The target was a KilA-N domain-containing protein from Halodesulfovibrio sp.

Target sequence: MKRQVELTFNGITALIESDDEGFFNLKDIWKSFKLPDSKRPQNWRDEMRRVLENDAKLRHYGKGRNSKLLADEDAVYAYAGWVQPEFAF

Starting nanobody binder, numbered sequentially along its chain: QVQLQESGGGLVQPGGSLRLSCSASGSTSGIFGMGWYRQALGKQRELVANIVNDRVIIYIDSVKGRFTISRDNAKNMVYLQMNSLKPEDTAVYFCNAEVYVDEDTDDSIDYWGQGTQVTVSS

Backbone model:
């Protein structure tokens, strides 16, 4: 089932559509907000990230520009919180 | 290597509507994002709306609910439907395309159109 989430950051609101399995590519979020390299999804390495991967809420596929870090809705909000504490949702 | 051509600007009264169009030509296969920016006189260019990988649609809060961005990938077109226009929307509107630099990295470059004037005046 496709899902949608909405994120607001610095007066910018993104509407993000999942794939057919309800997963979102965190790289698309990073690109869309033009976030700095330090906030690339692959640099997210805290305990919350590990918990989400263990629960299969966050999955990594592929390499290079075609790589995906796929997140369900819970993992999207967790990534947003890691990127910026004021990413209140 | 990407050429962008905007159209649809003009003069309109407050509360009116306009639809901007932008066509992309040239080396378009690497385009992953298209959108609209605007620049009012004496101000810096600012994002208005963007579509990334057909998955993410972005608006600045001041236009959300009034403007609608859409894309026709088969025609390499992006559109901006602008409703409930206000004098504060007066600006030159620029089409933007975001393009991967090469196959092996996430590096990108922006291409810009020449802009189309939108004037909202009573």
């Amino acid at each position: 089932m496709k899902r949608q989430v909405e994120l607001t950051f610095n007066g910018i609101t993104a509407l993000i559509e999942s794939d057919d399995e309800g997963f979102f590519n965190l790289k698309d979020i990073w690109k869309s907000f033009k976030l700095p390299d330090s906030k690339r999804p692959q640099n997210w390495r805290d305990e919350m990230r590990r918990v989400l991967e263990n629960d299969a809420k966050l999955r990594h596929y592929g390499k290079g520009r075609n790589s995906k870090l796929l997140a369900d809705e819970d993992a999207v909000y967790a990534y947003a919180g890691w990127v910026q504490p004021e990413f209140a949702f | 290597q990407v050429q962008l051509q905007e159209s649809g600007g003009g003069l309109v009264q407050p509360g009116g509507s306009l639809r901007l169009s932008c066509s992309a030509s040239g080396s378009t296969s690497g385009i992953f994002g298209m959108g609209w920016y605007r620049q009012a006189l004496g101000k810096q260019r600012e994002l208005v709306a963007n579509i990334v990988n057909d998955r993410v649609i972005i608006y600045i809060d001041s236009v959300k609910g009034r403007f609608t961005i859409s894309r026709d990938n088969a025609k390499n077109m992006v559109y901006l439907q602008m409703n409930s226009l206000k004098p504060e929307d007066t600006a030159v509107y620029f089409c933007n395309a975001e393009v991967y630099v090469d196959e092996d990295t996430d590096d990108s470059i922006d291409y810009w159109g020449q802009g189309t004037q939108v004037t909202v005046s009573s």

All structures and substitution effects were computed rather than measured.

In step 1, Arg55Leu in CDR2 left the nanobody a weaker predicted binder. Arg55 had hydrogen-bonded to the backbones of target Glu17 and Ser18, despite the nearby positive charge of target Lys2. The leucine variant could not be placed reliably, so the cause was unclear. The starting design remained the reference, the best design so far.

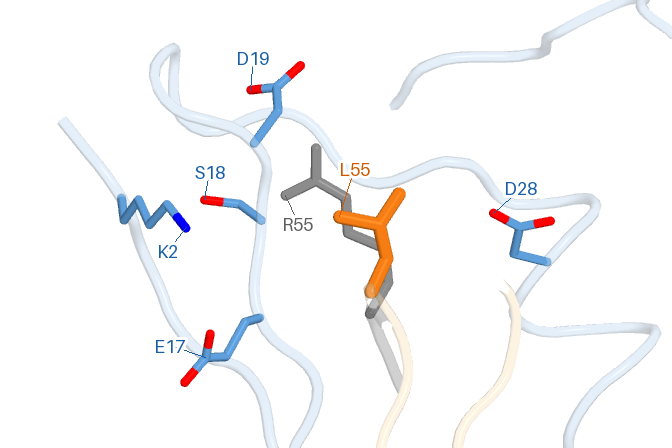
Arg55Leu near target Glu17 and Ser18, with the old side chain gray, the new one orange and target residues blue. Here and below, any dashes link polar atoms that lie close in one sampled model; only those that persist from model to model count as bonds in the text.

Once step 2 introduced Arg55Lys, plus Asp104Glu and Asp107Arg in CDR3, the binder was predicted to grip more tightly. Lys55 kept arginine's hydrogen bonds and added packing against target Glu17. The longer Glu104 rested against target Arg65, an opposite charge that aspartate had only grazed, while position 107 had no lasting contact before or after. No single substitution could be credited, and all three entered the reference.

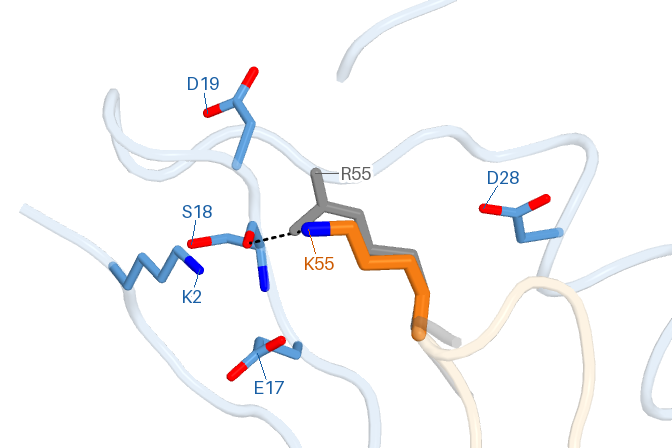
Arg55Lys beside target Lys2, Glu17 and Ser18.

With Gly33Ala in CDR1 and Asp54Asn in CDR2, the step 3 binder was expected to bind more avidly, and both were kept. The contacts did not explain the gain: position 33 stayed clear of the target, position 54 still only brushed target Glu17, and binder Asp110 lost a salt bridge to target Lys34. Removing a negative charge near Glu17 may have helped, or alanine may have steadied its loop.

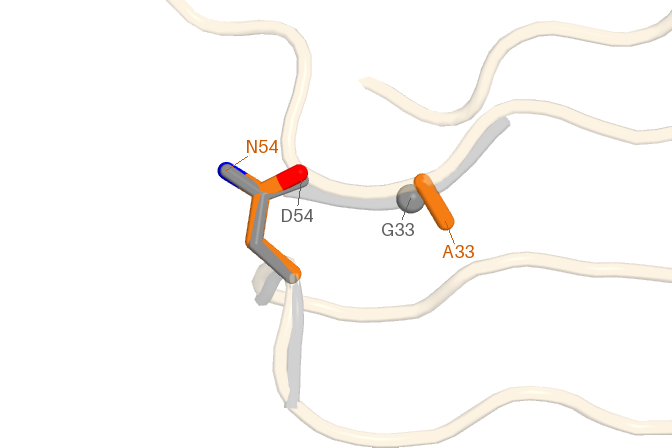
Asp54Asn and Gly33Ala, with no target residue close enough to draw.

Glu104Ser, in step 4, appeared to have little effect on predicted binding. In the current reference, Glu104 hydrogen-bonded to target Asn66, whereas the short serine just skimmed target Arg65. That hydrogen bond seemed dispensable, but without a gain the reference stood.

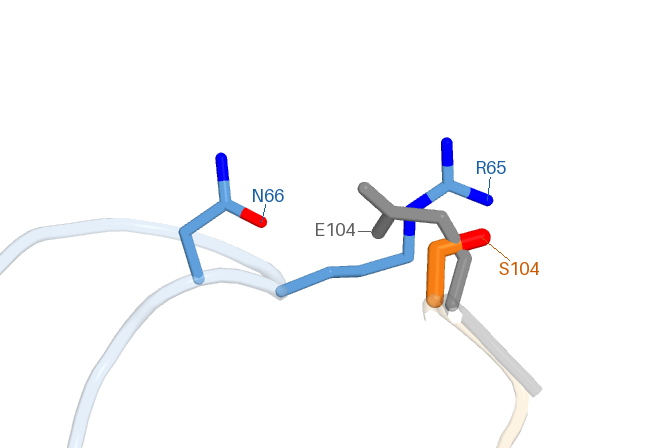
Glu104Ser near target Arg65 and Asn66.

Step 5 brought Glu98Gln, Thr105Asp and Asp106Gln to CDR3; the binder now bound far less readily in the model. Glu98 had formed a salt bridge with target Lys34, Asp106 had bridged to target Lys27, Lys31 and Arg40, and Thr105 had made a backbone hydrogen bond to Arg40. No dependable complex emerged, and the set was dropped. Neutralizing two acids facing this basic patch was a plausible cause, though neither was tested alone.

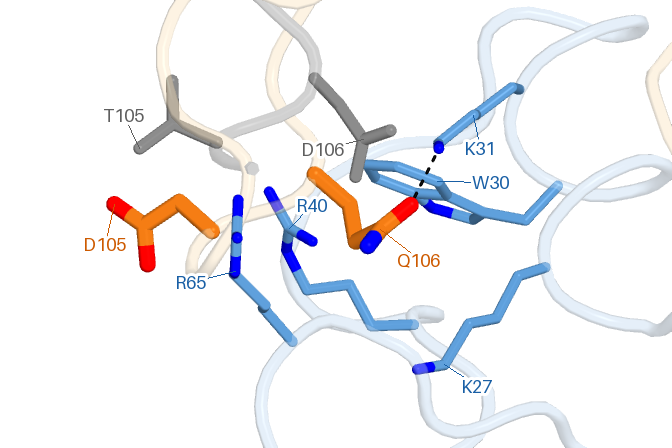
Asp106Gln and Thr105Asp near target Lys27, Lys31, Arg40 and Arg65.

Thr105Val, in step 6, left an about equally good predicted binder and was not retained. Valine resembles threonine in shape but lacks its hydroxyl. It packed against target Arg65 in place of the backbone bond to target Arg40, suggesting that this position did not need a polar side chain.

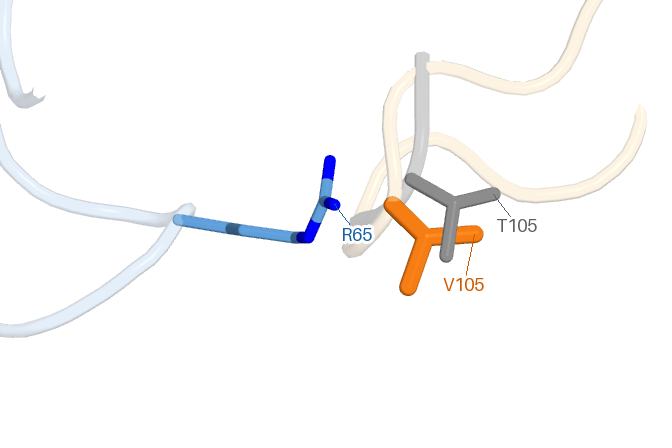
Thr105Val beside target Arg65.

Once Lys55Tyr and Thr105Ser were made in step 7, the modelled grip was far looser, and both were discarded. Tyr55 lay against target Ile16, Glu17 and Asp28 and hydrogen-bonded to Asp28, but lysine's bonds to the backbones of Glu17 and Ser18 were gone. Ser105 made its backbone bond to target Arg65 instead of Arg40. The lost bonds at position 55 may have mattered, but the two substitutions' effects could not be separated.

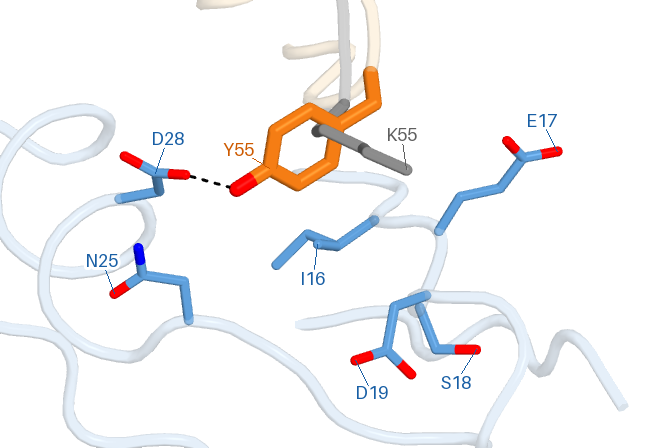
Lys55Tyr near target Ile16, Glu17, Ser18 and Asp28.

The step 8 binder, with Asn53Gly in CDR2 and Thr105Ser, was expected to bind less avidly than the reference, which stayed. Glycine gave up the hydrogen bond from Asn53 to target Asp28 and may have loosened the loop. Ser105 lost the bond to target Arg40 and merely grazed target Asn66. Either substitution could have contributed.

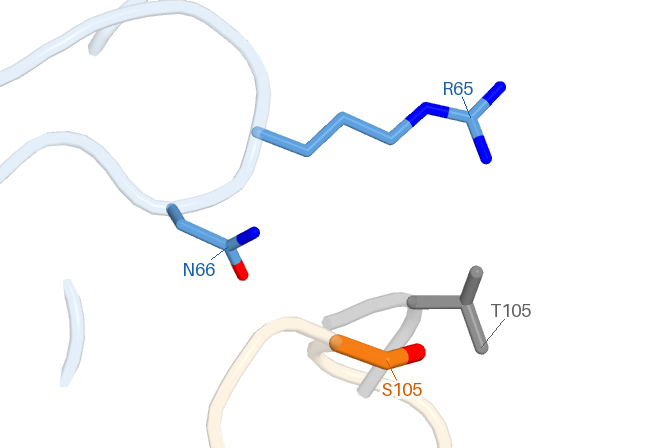
Thr105Ser near target Arg65 and Asn66.

In step 9, Lys55Arg, Ile58Ala in CDR2 and Glu104Asp together appeared to leave predicted binding about the same, and none was kept. Arg55 preserved lysine's hydrogen bonds and added a salt bridge to target Glu17. Ala58 still touched target Ala14 but no longer reached target Ser32, and Asp104 lost the bond to target Asn66. Gains and losses may have cancelled.

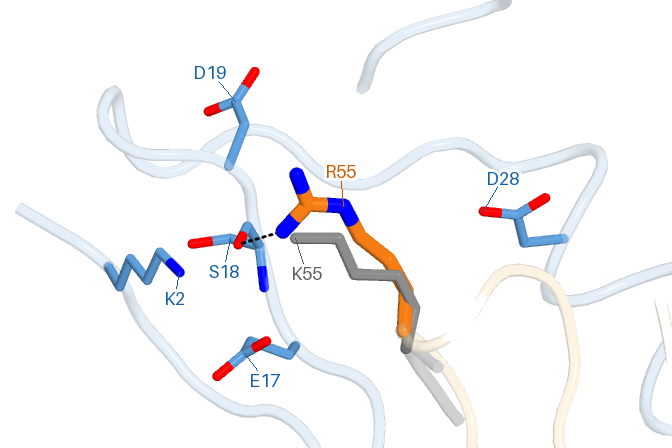
Lys55Arg beside target Lys2, Glu17 and Ser18.

Step 10 placed Lys55His, Val56His and Ile57Arg in CDR2; predicted binding now fell steeply, and the reference stood. His55 lost the bonds to target Glu17 and Ser18. His56 stayed against target Ile16 but traded valine's contact with target Ser32 for a hydrogen bond to target Asp28. Arg57 kept the backbone pairing with target Leu15 and added a salt bridge to Glu17. The new polar contacts apparently could not compensate for disturbing this closely fitted segment.

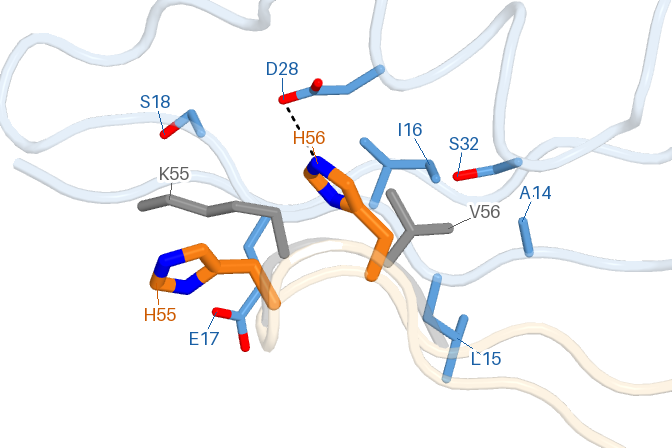
Val56His and Lys55His near target Ile16, Glu17, Asp28 and Ser32.

Tyr59Glu in CDR2 and Tyr100Asn in CDR3, in step 11, left a weaker predicted binder and were set aside. Position 59 kept its backbone pairing with target Thr13, although binder Lys64 stopped packing there. Asn100 hardly reached target Lys31, against which Tyr100 had rested. An aromatic ring suits lysine's long hydrocarbon stem, so its removal was one possible cause.

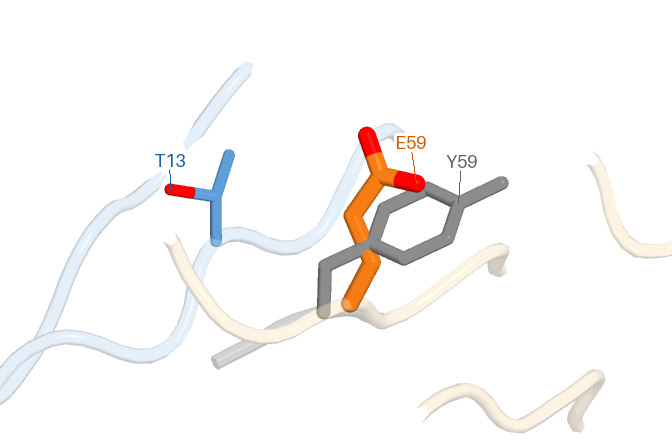
Tyr59Glu beside target Thr13.

Once step 12 introduced Phe32Tyr in CDR1, Lys55Met and Ile57Tyr, the binder was predicted to grip about as tightly as the reference, which remained. Tyr32 kept the packing on target Lys31 and added a hydrogen bond to target Asp28. Met55 packed against target Ser18 instead of hydrogen-bonding to it. Positions 55 and 57 still paired with the backbones of target Glu17 and Leu15, perhaps explaining why such different side chains were tolerated.

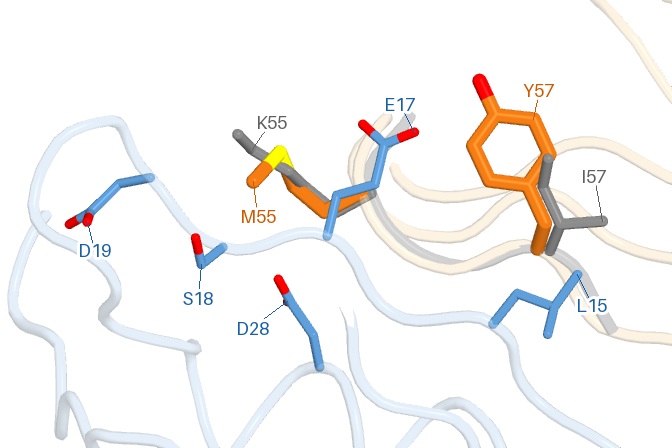
Lys55Met and Ile57Tyr near target Leu15, Glu17 and Ser18.

With Phe32Leu, Glu98Ile and Thr105Gly, the step 13 binder was expected to bind far less avidly and was dropped. The substitutions removed the ring against target Lys31, the acid paired with target Lys34 and the side chain at 105. No trustworthy complex was obtained. As in step 5, a large loss accompanied replacement of Glu98, which implicated that salt bridge without isolating it.

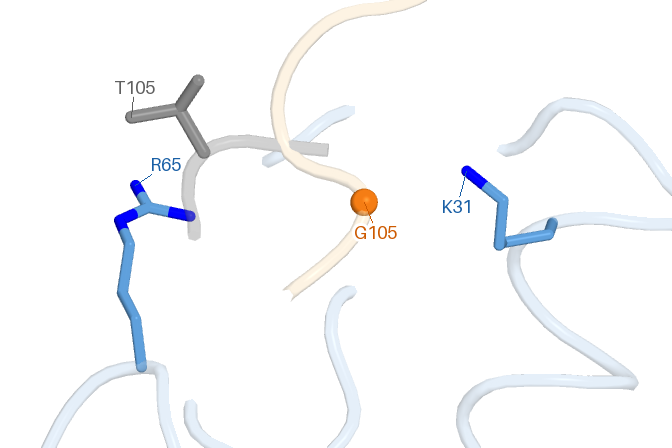
Thr105Gly near target Lys31 and Arg65, with the variant laid onto the reference's pose.

Ile58Leu, in step 14, appeared to improve predicted binding and entered the reference. Isoleucine had packed against target Ala14 and Ser32; leucine kept both and also reached target Ile12 and Phe33. Branching one carbon farther from the backbone probably let it fill this largely hydrophobic space between strand and helix more completely.

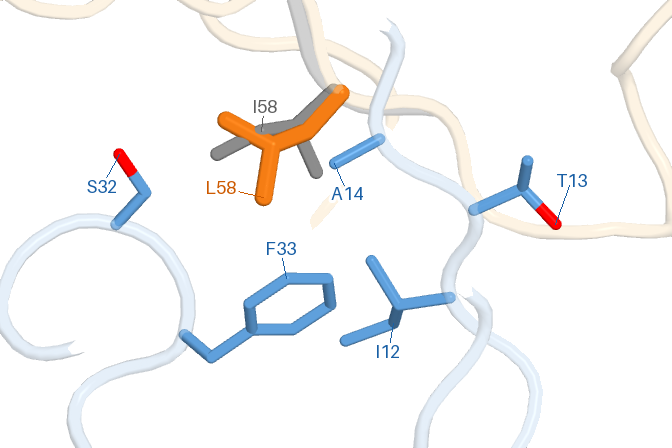
Ile58Leu among target Ile12, Ala14, Ser32 and Phe33.

Step 15 made Lys55Tyr alone; the binder was now predicted to bind much as before, so lysine stayed. Tyrosine lost the bond to target Ser18, packed against target Ile16, Glu17 and Asp28, and hydrogen-bonded to Asp28. Unlike in step 7, it retained the backbone pairing with Glu17. The earlier loss may therefore have depended on Thr105Ser or on the absence of Leu58.

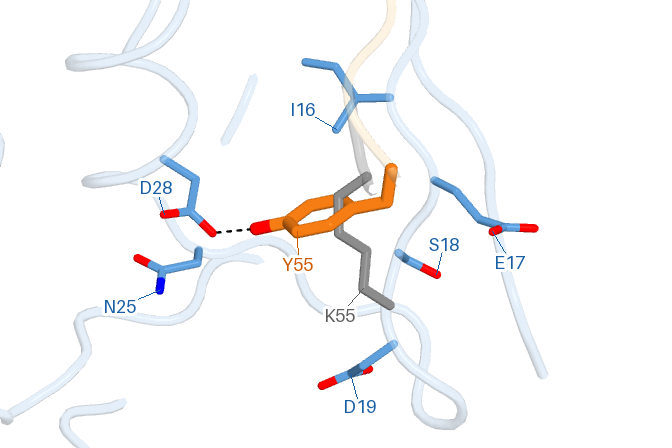
Lys55Tyr near target Ile16, Glu17, Ser18 and Asp28.

Asn54Asp and Thr105Asn, in step 16, left an about equally good predicted binder and were not kept. Position 54 still only brushed target Glu17. Thr105 packed against target Arg65 in this reference, and asparagine hydrogen-bonded to it instead. Restoring the acid at 54 without evident cost weakened the charge explanation for step 3.

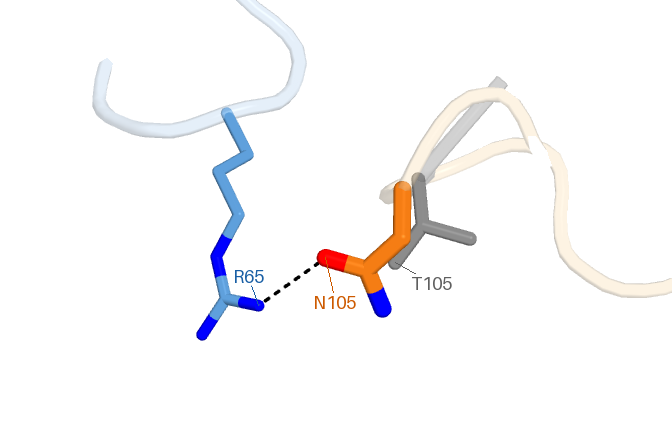
Thr105Asn beside target Arg65.

The best design was the step 14 reference, carrying Gly33Ala, Asp54Asn, Arg55Lys, Ile58Leu, Asp104Glu and Asp107Arg. It was predicted to bind far better than the starting nanobody, with a confidently modelled interface.

Final sequence: QVQLQESGGGLVQPGGSLRLSCSASGSTSGIFAMGWYRQALGKQRELVANIVNNKVILYIDSVKGRFTISRDNAKNMVYLQMNSLKPEDTAVYFCNAEVYVDEETDRSIDYWGQGTQVTVSS

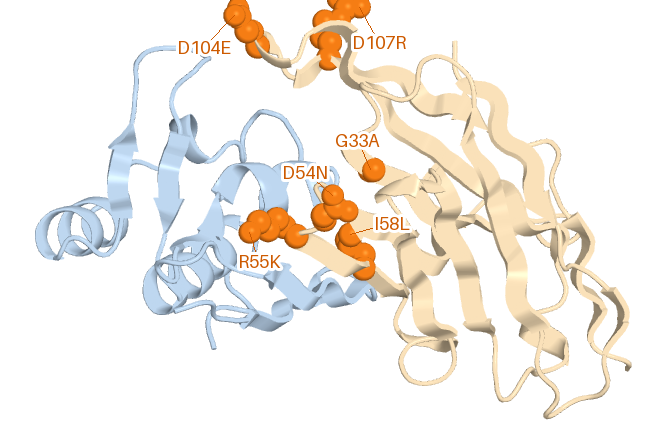
The final complex, with the target pale blue, the binder pale orange and side chains differing from the start as orange spheres.

Overall, the predictions favored a binder whose positions 55, 57, 59 and 61 paired backbone to backbone with target Glu17, Leu15, Thr13 and Gly11. Alongside that pairing, they favored hydrophobic side chains at 56 and especially 58, where leucine gave the only gain traceable to one substitution. Position 55 accommodated lysine, arginine, methionine or tyrosine in designs that preserved its backbone bond, while binder Asn53 supplied a hydrogen bond to target Asp28.

For the target's basic patch, the predictions favored acids at binder positions 98 and 106 and aromatic rings at 32 and 100 against target Lys31, although this evidence came from combined substitutions. Position 104 was permissive, and 105 accepted threonine, valine or asparagine. They disfavored leucine at 55 and combinations that removed those acids or rings, put histidines at 55 and 56, or shrank 105 to serine or glycine.